User: How does a binder grip a surface where charged glutamates lie among glycines and a few hydrophobic side chains? That is the problem at this site on the ribosomal processing cysteine protease Prp from Spirochaeta thermophila.

Target: MIRVLLEVQEGVLRTLEVEGHATRRGSLSIPCAGVSILARTAARLLEERLGGLLEGEASEEGSLWIRIPFVATDREWLEGVTAFLKKGFEDLAREYPEDIDYREE

Starting nanobody: DVQLQASGGGSVQAGGSLRLSCVASQNISYARRLGWYRQVPGSQRERVALIWYGRITYAGSVEGRFTISRDNAKNSIYLQMNNLKPEDSAVYYCRAARLNDYWGQGTQVTVSS

Modelled complex:
């Protein structure tokens, strides 16, 4: 079970957390790959835009967390990224309901 | 976006020293991995020195001779290379990473016997 938590305030993501276990055989499954590319691309894009204003870490085991502690600039852009991520994770969780536990708070 | 510019390479005689510099176009103080790697033609790129969350490690072949350091105020990473040997000849690449993985363009080091 891959766990995806997206915390959103006023239309902007404030936290994204992805936690999961290795596949039963230790290889990347289709649901894992979908979550990974969506989450990692968002994290890298946010880092390019926000730099040190973005908090976050990625582990070698594939877990990821990022946090935007306050919105200083780029609100409209961040709202767009947020909407994209919500749609993407919702679609993945609908397609793979036994593999992905998506929660928005 | 962040660009890394590597410099300081050149030709030296065995036993000599060089200091490599890597300057980032923006603040990189948030980076968790800072390193120097090297590559000779036909081989895979190998890690030479790494700062990981403040801890420093070196490849065994360079330990005691090379020193990695950082200067956050100058957005820079350095590699001091002492007692150089011909087998240290390579293109040296700097790296800075947290979520993105930024690489310098490389700087050639050539050590003559």
């Amino acid at each position: 079970m891959i766990r995806v938590l997206l915390e959103v305030q006023e239309g902007v993501l404030r936290t994204l957390e992805v936690e999961g276990h290795a596949t039963r055989r230790g290889s990347l499954s289709i649901p894992c790959a979908g979550v990974s590319i969506l989450a990692r691309t968002a994290a890298r894009l946010l880092e390019e835009r926000l730099g040190g204003l973005l908090e976050g870490e990625a582990s070698e085991e594939g877990s990821l967390w990022i946090r935007i502690p306050f919105v200083a600039t780029d609100r409209e852009w961040l709202e767009g990224v947020t909407a994209f991520l919500k749609k993407g994770f919702e679609d993945l969780a609908r397609e793979y309901p036994e593999d992905i536990d998506y929660r928005e708070e | 976006d962040v660009q890394l510019q590597a410099s300081g390479g050149g030709s030296v005689q065995a036993g000599g020293s060089l200091r490599l510099s890597c300057v980032a176009s923006q603040n990189i103080s948030y980076a968790r991995r800072l390193g120097w790697y090297r590559q000779v033609p036909g081989s895979q790129r190998e890690r030479v020195a790494l700062i990981w969350y403040g801890r420093i490690t070196y490849a065994g072949s360079v330990e005691g001779r090379f020193t990695i350091s950082r200067d956050n105020a100058k957005n820079s990473i350095y590699l001091q290379m002492n007692n150089l040997k011909p087998e240290d000849s390579a293109v040296y690449y700097c790296r800075a990473a947290r979520l993105n993985d930024y690489w310098g363009q490389g700087t050639q080091v050539t050590v003559s016997s």

Advisor: It has to replace the water around polar groups while fitting the surface between them. With each chain numbered sequentially, not by an antibody scheme, the binder's CDR3 residues R98, L99 and N100 gather around the target's helical E47. In CDR1, Y30 lies against a target loop, while R32 and R33 pair with target E57 and E60. Y53 in CDR2 also meets E57. All structures and binding effects here are computed estimates that experiments would have to confirm.

User: What does Y30K/N100H do?

Advisor: This mutant is predicted to be very harmful. Binder Y30 rests on target E47, G51 and G52, and binder N100 hydrogen-bonds to target R44 and E47. With lysine and histidine in their places, no reliable binding pose emerges, and neither swap can be blamed alone. The starting design remains the baseline.

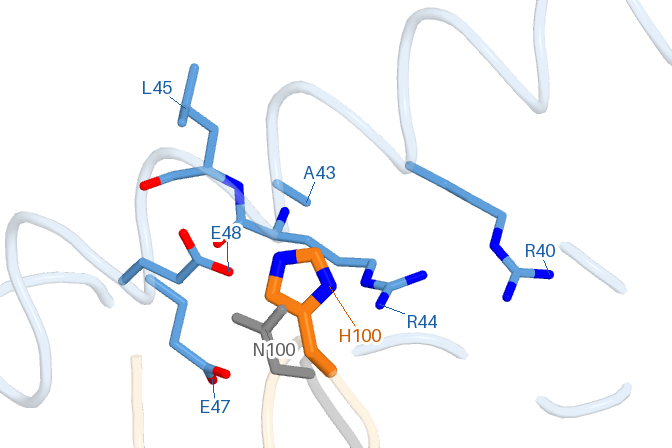
N100H is overlaid on the baseline pose near target R44, E47 and E48, with the old side chain gray, the new one orange and target residues blue. Dashes in these pictures mark polar contacts in a single prediction; some don't hold up in repeat predictions, and the text doesn't count them.

User: And R98T/L99S, in CDR3?

Advisor: It is predicted to bind much more weakly. Binder R98 forms a salt bridge with target E47 and hydrogen-bonds to the backbone of G51 and L54, while binder L99 covers target A43 and E47. The mutant cannot be placed with confidence. Two short polar side chains probably lack both arginine's reach and leucine's hydrophobic surface.

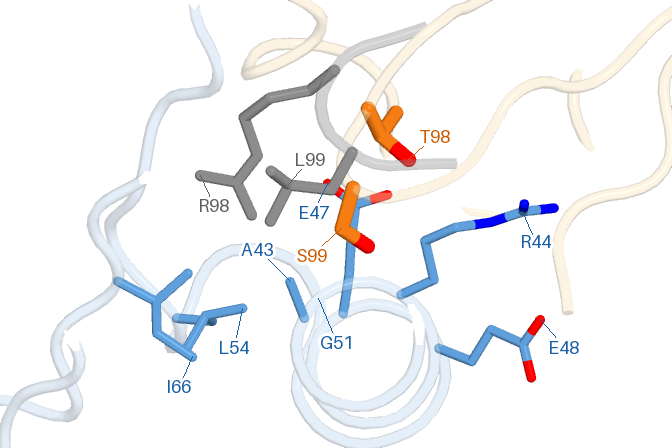
R98T/L99S is overlaid on the baseline pose near target A43, E47, G51 and L54.

User: What about N100F alone?

Advisor: That swap is predicted to be very harmful, leaving no dependable pose. Asparagine's small amide can donate and accept hydrogen bonds beside target R44 and E47. A phenyl ring cannot replace those bonds and may also crowd the helix.

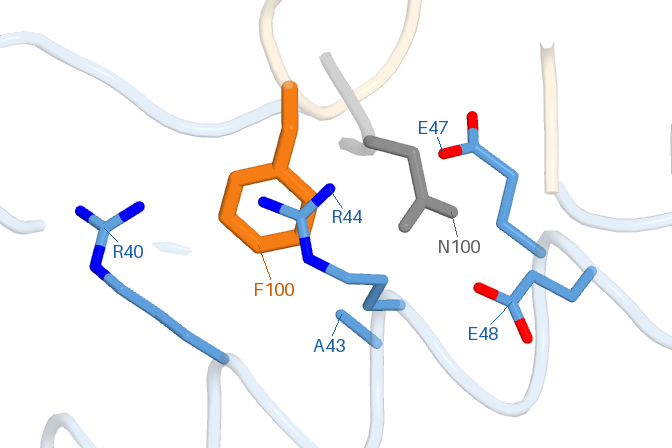
N100F is shown with target R40, R44, E47 and E48.

User: How does R32Q/Y53R fare?

Advisor: It is predicted to bind more tightly and becomes the baseline. Binder position 32 gives up its salt bridge to target E57, though glutamine still lies against that residue. At binder position 53, arginine replaces tyrosine's hydrogen bond and packing with a salt bridge to the same glutamate. The charge may be better placed there, but either swap could account for the gain.

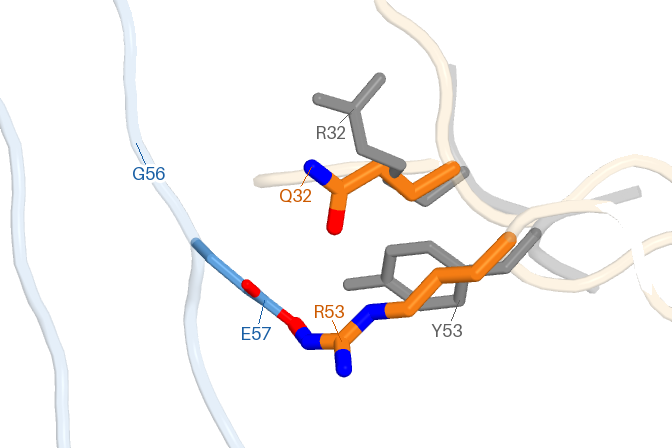
R32Q/Y53R is shown beside target G56 and E57.

User: From there, what does Y30F/R98G do?

Advisor: The predicted effect is very harmful, and the pose becomes uncertain. Phenylalanine keeps the ring that lies on target G51 and G52, but glycine removes the whole side chain that bridges target E47 and the nearby backbone. Losing arginine seems the likelier cause, although tyrosine's hydroxyl could matter too.

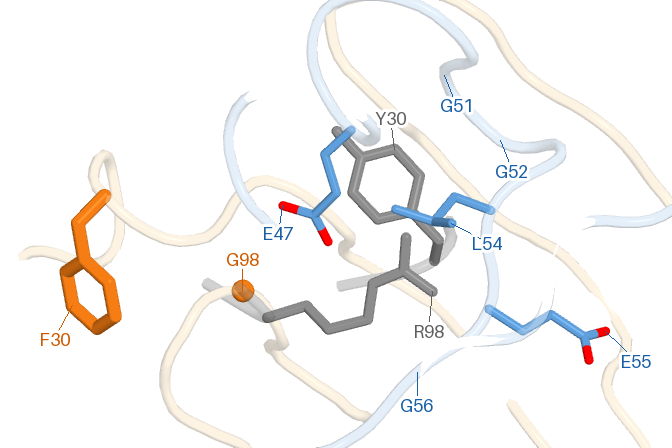
Y30F/R98G is shown with target E47, G51, G52 and L54.

User: Does N100R suit this site?

Advisor: It is predicted to bind far more weakly, with no trustworthy pose. A positive charge might seem suited to target E47 and E48, but binder N100 also sits against target R44 and bonds to its backbone. Arginine is probably too long for that geometry and may be repelled by R44.

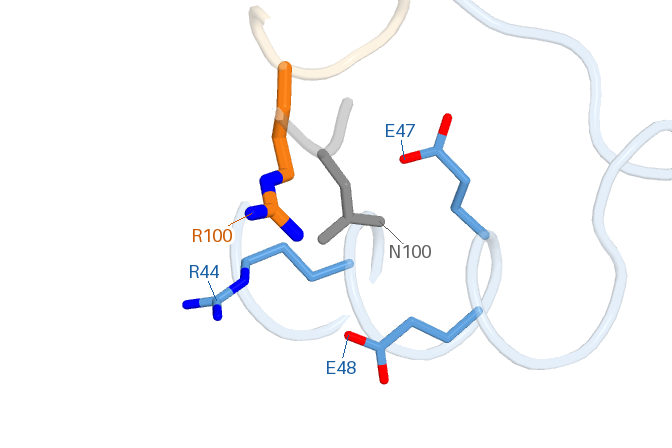
N100R is shown with target R44, E47 and E48.

User: What happens with Y30N?

Advisor: This swap is predicted to be very harmful. Tyrosine spreads over target E47, G51 and G52, whereas the asparagine mutant has no convincing placement. Glycines leave their backbone exposed, and a broad ring plausibly covers it better than a small amide.

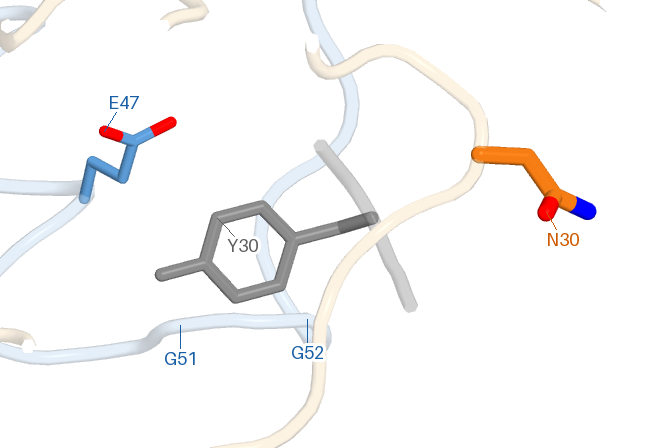
Y30N is overlaid on the baseline pose beside target E47, G51 and G52.

User: And L99R/N100E?

Advisor: Together they are predicted to bind much more weakly, and their contacts cannot be assigned reliably. Arginine puts a charge where binder L99 touches target A43, E47 and E57. Glutamate replaces a hydrogen-bond donor to target E47 with a like charge. Either could be costly.

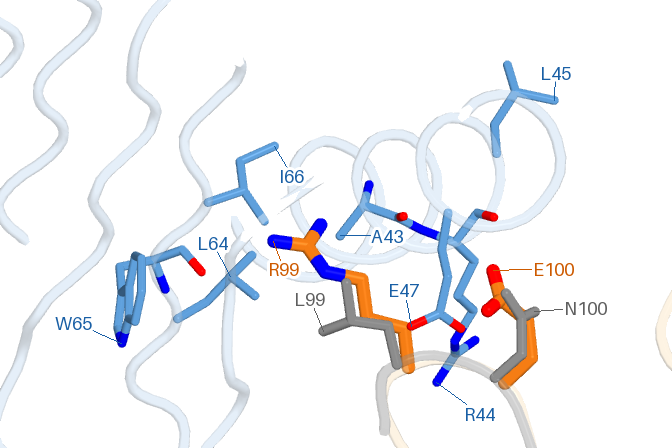
L99R/N100E is overlaid on the baseline pose near target A43, R44, E47 and I66.

User: What about Y30N/Q32R?

Advisor: The pair is predicted to be very harmful, again without a credible pose. Binder Q32 lies against target E57, where arginine forms a salt bridge in the starting design. Bringing that arginine back apparently cannot make up for removing tyrosine from the target's glycine loop.

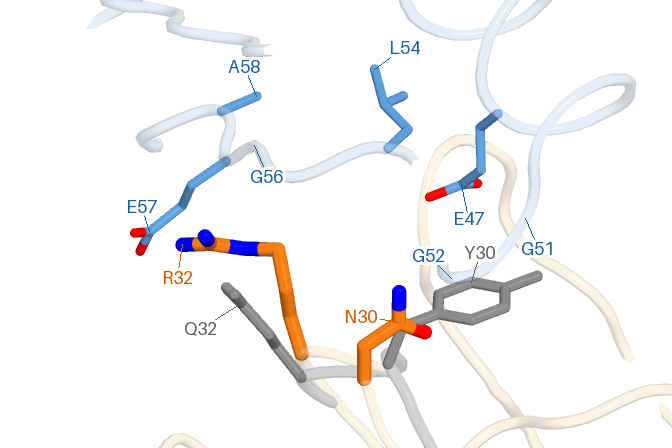
Y30N/Q32R is overlaid on the baseline pose near target E47, G51, G52 and E57.

User: What does L99F do?

Advisor: It is predicted to be helpful and joins the baseline. Leucine touches target A43, E47 and E57. Phenylalanine keeps those contacts and the backbone hydrogen bond to E47, and also reaches target R44, L54, G56, A58, L64 and I66. The ring seems to fill a partly hydrophobic pocket between the helix and the strands. Binder R53 and R98 also gain hydrogen bonds to the target backbone, at A58 and G56 respectively.

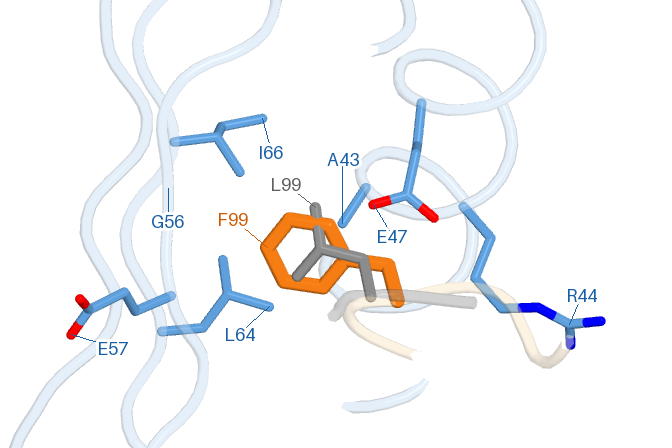
L99F is shown among target A43, R44, E47, L64 and I66.

User: How about F99H/N100Y?

Advisor: This mutant is predicted to bind far more weakly and has no dependable pose. Histidine is smaller and more polar than the ring that meets target L54, L64 and I66, while tyrosine adds bulk where asparagine bonds to target R44 and E47. Both are plausible causes, and their shares cannot be separated.

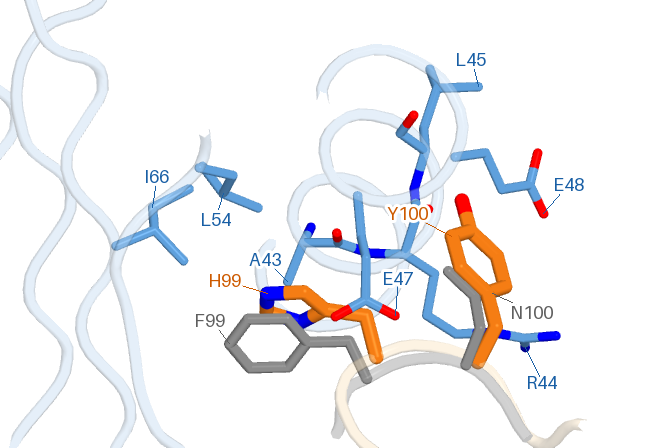
F99H/N100Y is overlaid on the baseline pose near target R44, E47, L54 and I66.

User: And F99V?

Advisor: Valine is predicted to be very harmful. It still touches target A43, R44 and E47 and keeps the backbone hydrogen bond, but no longer reaches L54 or the strands. Binder R53 and R98 lose their bonds to target A58 and G56. Binder W52 gains a hydrogen bond to target E57, and binder R98 settles against target L54 and G56, but these apparently do not offset an underfilled pocket.

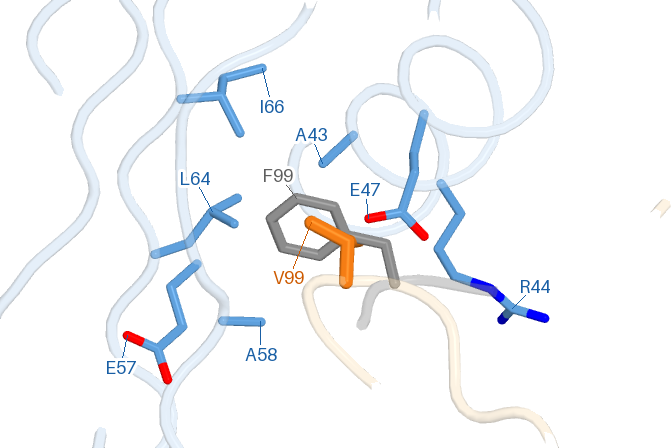
F99V is shown with target A43, E47, L64 and I66.

User: What does A31M/R33K do in CDR1?

Advisor: It is predicted to bind more tightly, so both swaps enter the baseline. By this stage binder R33 only grazes target E60, and lysine restores a salt bridge there. Neither alanine nor methionine at binder position 31 makes a lasting target contact. The salt bridge is the visible explanation, though an indirect effect of methionine remains possible.

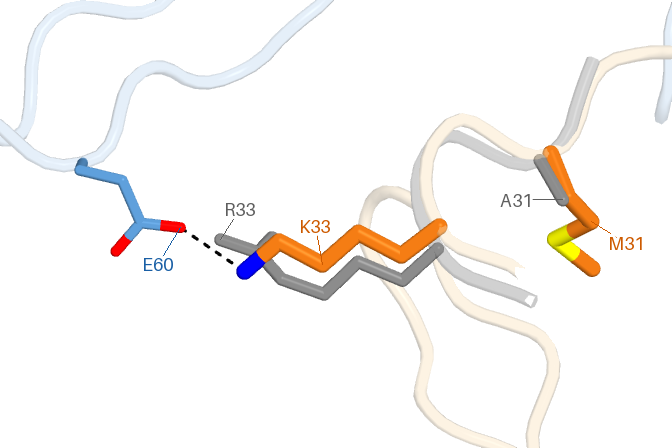
A31M/R33K is shown with target E60.

User: How does Y30I compare?

Advisor: The prediction is that it binds much more weakly. Isoleucine only brushes target G51 and G52 and loses tyrosine's contact with E47, although binder Y102 gains a hydrogen bond to that glutamate. Hydrophobicity alone seems insufficient, perhaps because a branched side chain cannot lie flat across the loop.

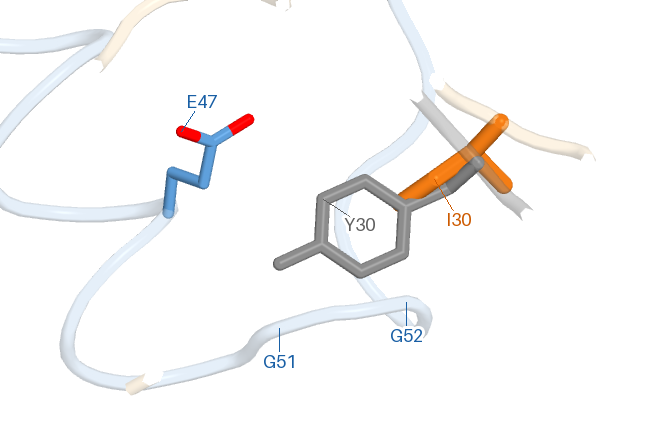
Y30I is shown beside target E47, G51 and G52.

User: And Y102L, in CDR3?

Advisor: That swap is predicted to be harmful. Tyrosine makes only glancing contact with target E48, and leucine makes no consistent contact at all. So small a difference does not really explain the result.

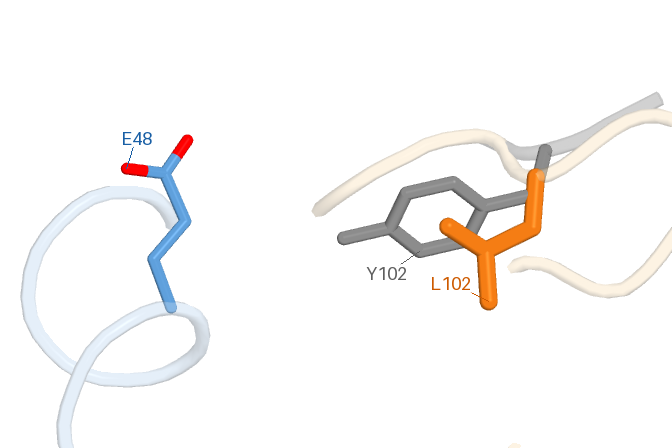
Y102L is shown with target E48.

User: What happens with R53G?

Advisor: It is predicted to be harmless, with binding about unchanged, and the baseline keeps R53. Glycine loses both the salt bridge to target E57 and the hydrogen bond to the backbone of A58. Those contacts may only just repay the cost of desolvating and immobilizing an arginine. This also cautions against crediting Y53R alone for the earlier gain.

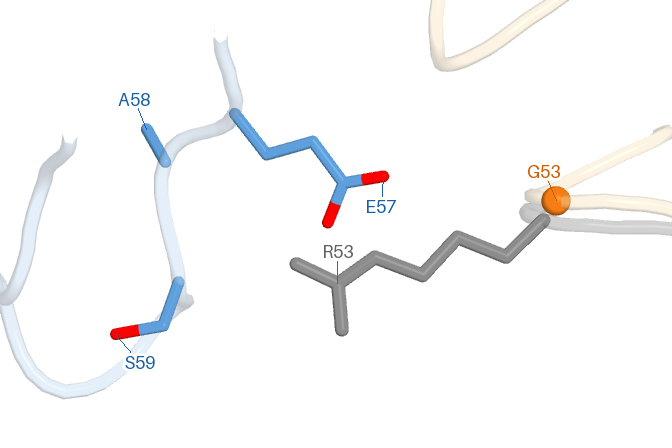
R53G is shown beside target E57, A58 and S59.

User: What about F99L?

Advisor: Returning to leucine is predicted to be harmful. The backbone hydrogen bond to target E47 survives, but packing shrinks to target A43, E47 and E57, and binder R53 loses its bond to target A58. The penalty is smaller than with valine, which fits the idea that reach into the pocket matters.

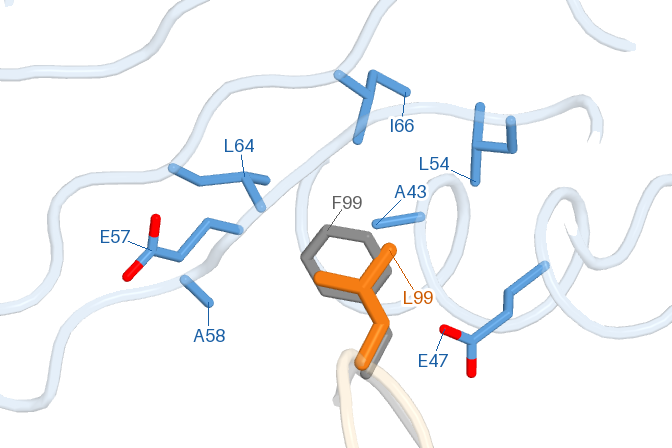
F99L is shown among target A43, E47, L54, L64 and I66.

User: And Y30R/F99Y?

Advisor: This mutant is predicted to bind far more weakly, and its placement is unresolved. Arginine removes the ring from target G51 and G52, while tyrosine may push a hydroxyl toward the target's hydrophobic L64 and I66. Because the swaps come together, the effect of F99Y itself is unknown.

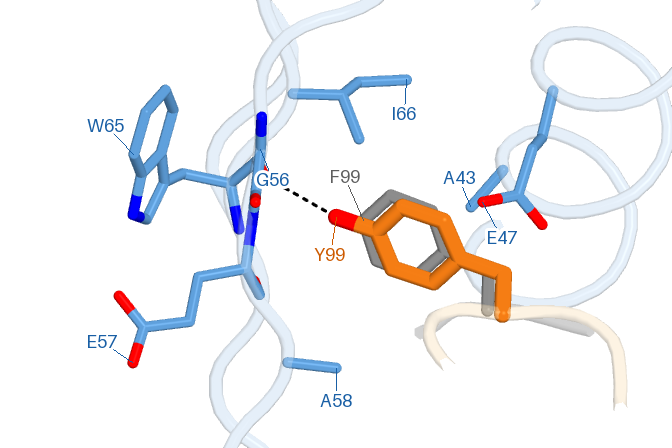
F99Y is shown with target A43, E47, A58 and I66.

User: Which design comes out best overall?

Advisor: The baseline carrying A31M/R32Q/R33K/Y53R/L99F, which is predicted to bind much more tightly than the starting nanobody and has a confidently modelled interface.

Final sequence: DVQLQASGGGSVQAGGSLRLSCVASQNISYMQKLGWYRQVPGSQRERVALIWRGRITYAGSVEGRFTISRDNAKNSIYLQMNNLKPEDSAVYYCRAARFNDYWGQGTQVTVSS

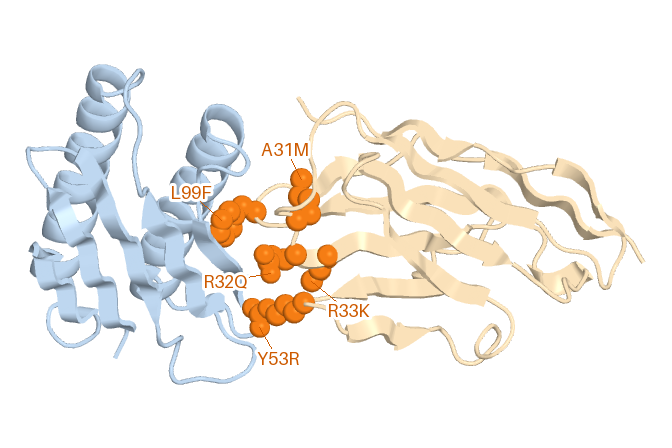
The whole final complex is shown with the target pale blue, the binder pale orange and the side chains that differ from the start as orange spheres.

User: What does this target want from a binder?

Advisor: The predictions favor a close fit around target E47. Binder position 99 does best with phenylalanine, reaching toward target L54, L64 and I66. Position 100 favors asparagine's compact amide against the target helix, and position 30 favors tyrosine across target G51 and G52. Binder R98 ties target E47 to the neighboring backbone and appears worth keeping, though it is only ever replaced alongside another swap.

Toward the edge, the predictions favor binder Q32 with R53 near target E57, and binder K33 facing target E60, accompanied by M31. Those gains come in pairs, and R53's side chain appears dispensable. The swaps to avoid are smaller side chains at binder position 99, bulky ones such as phenylalanine or arginine at 100, asparagine or isoleucine at 30, and leucine at 102. Even on this acidic surface, positive charge seems useful only where the side chain also fits.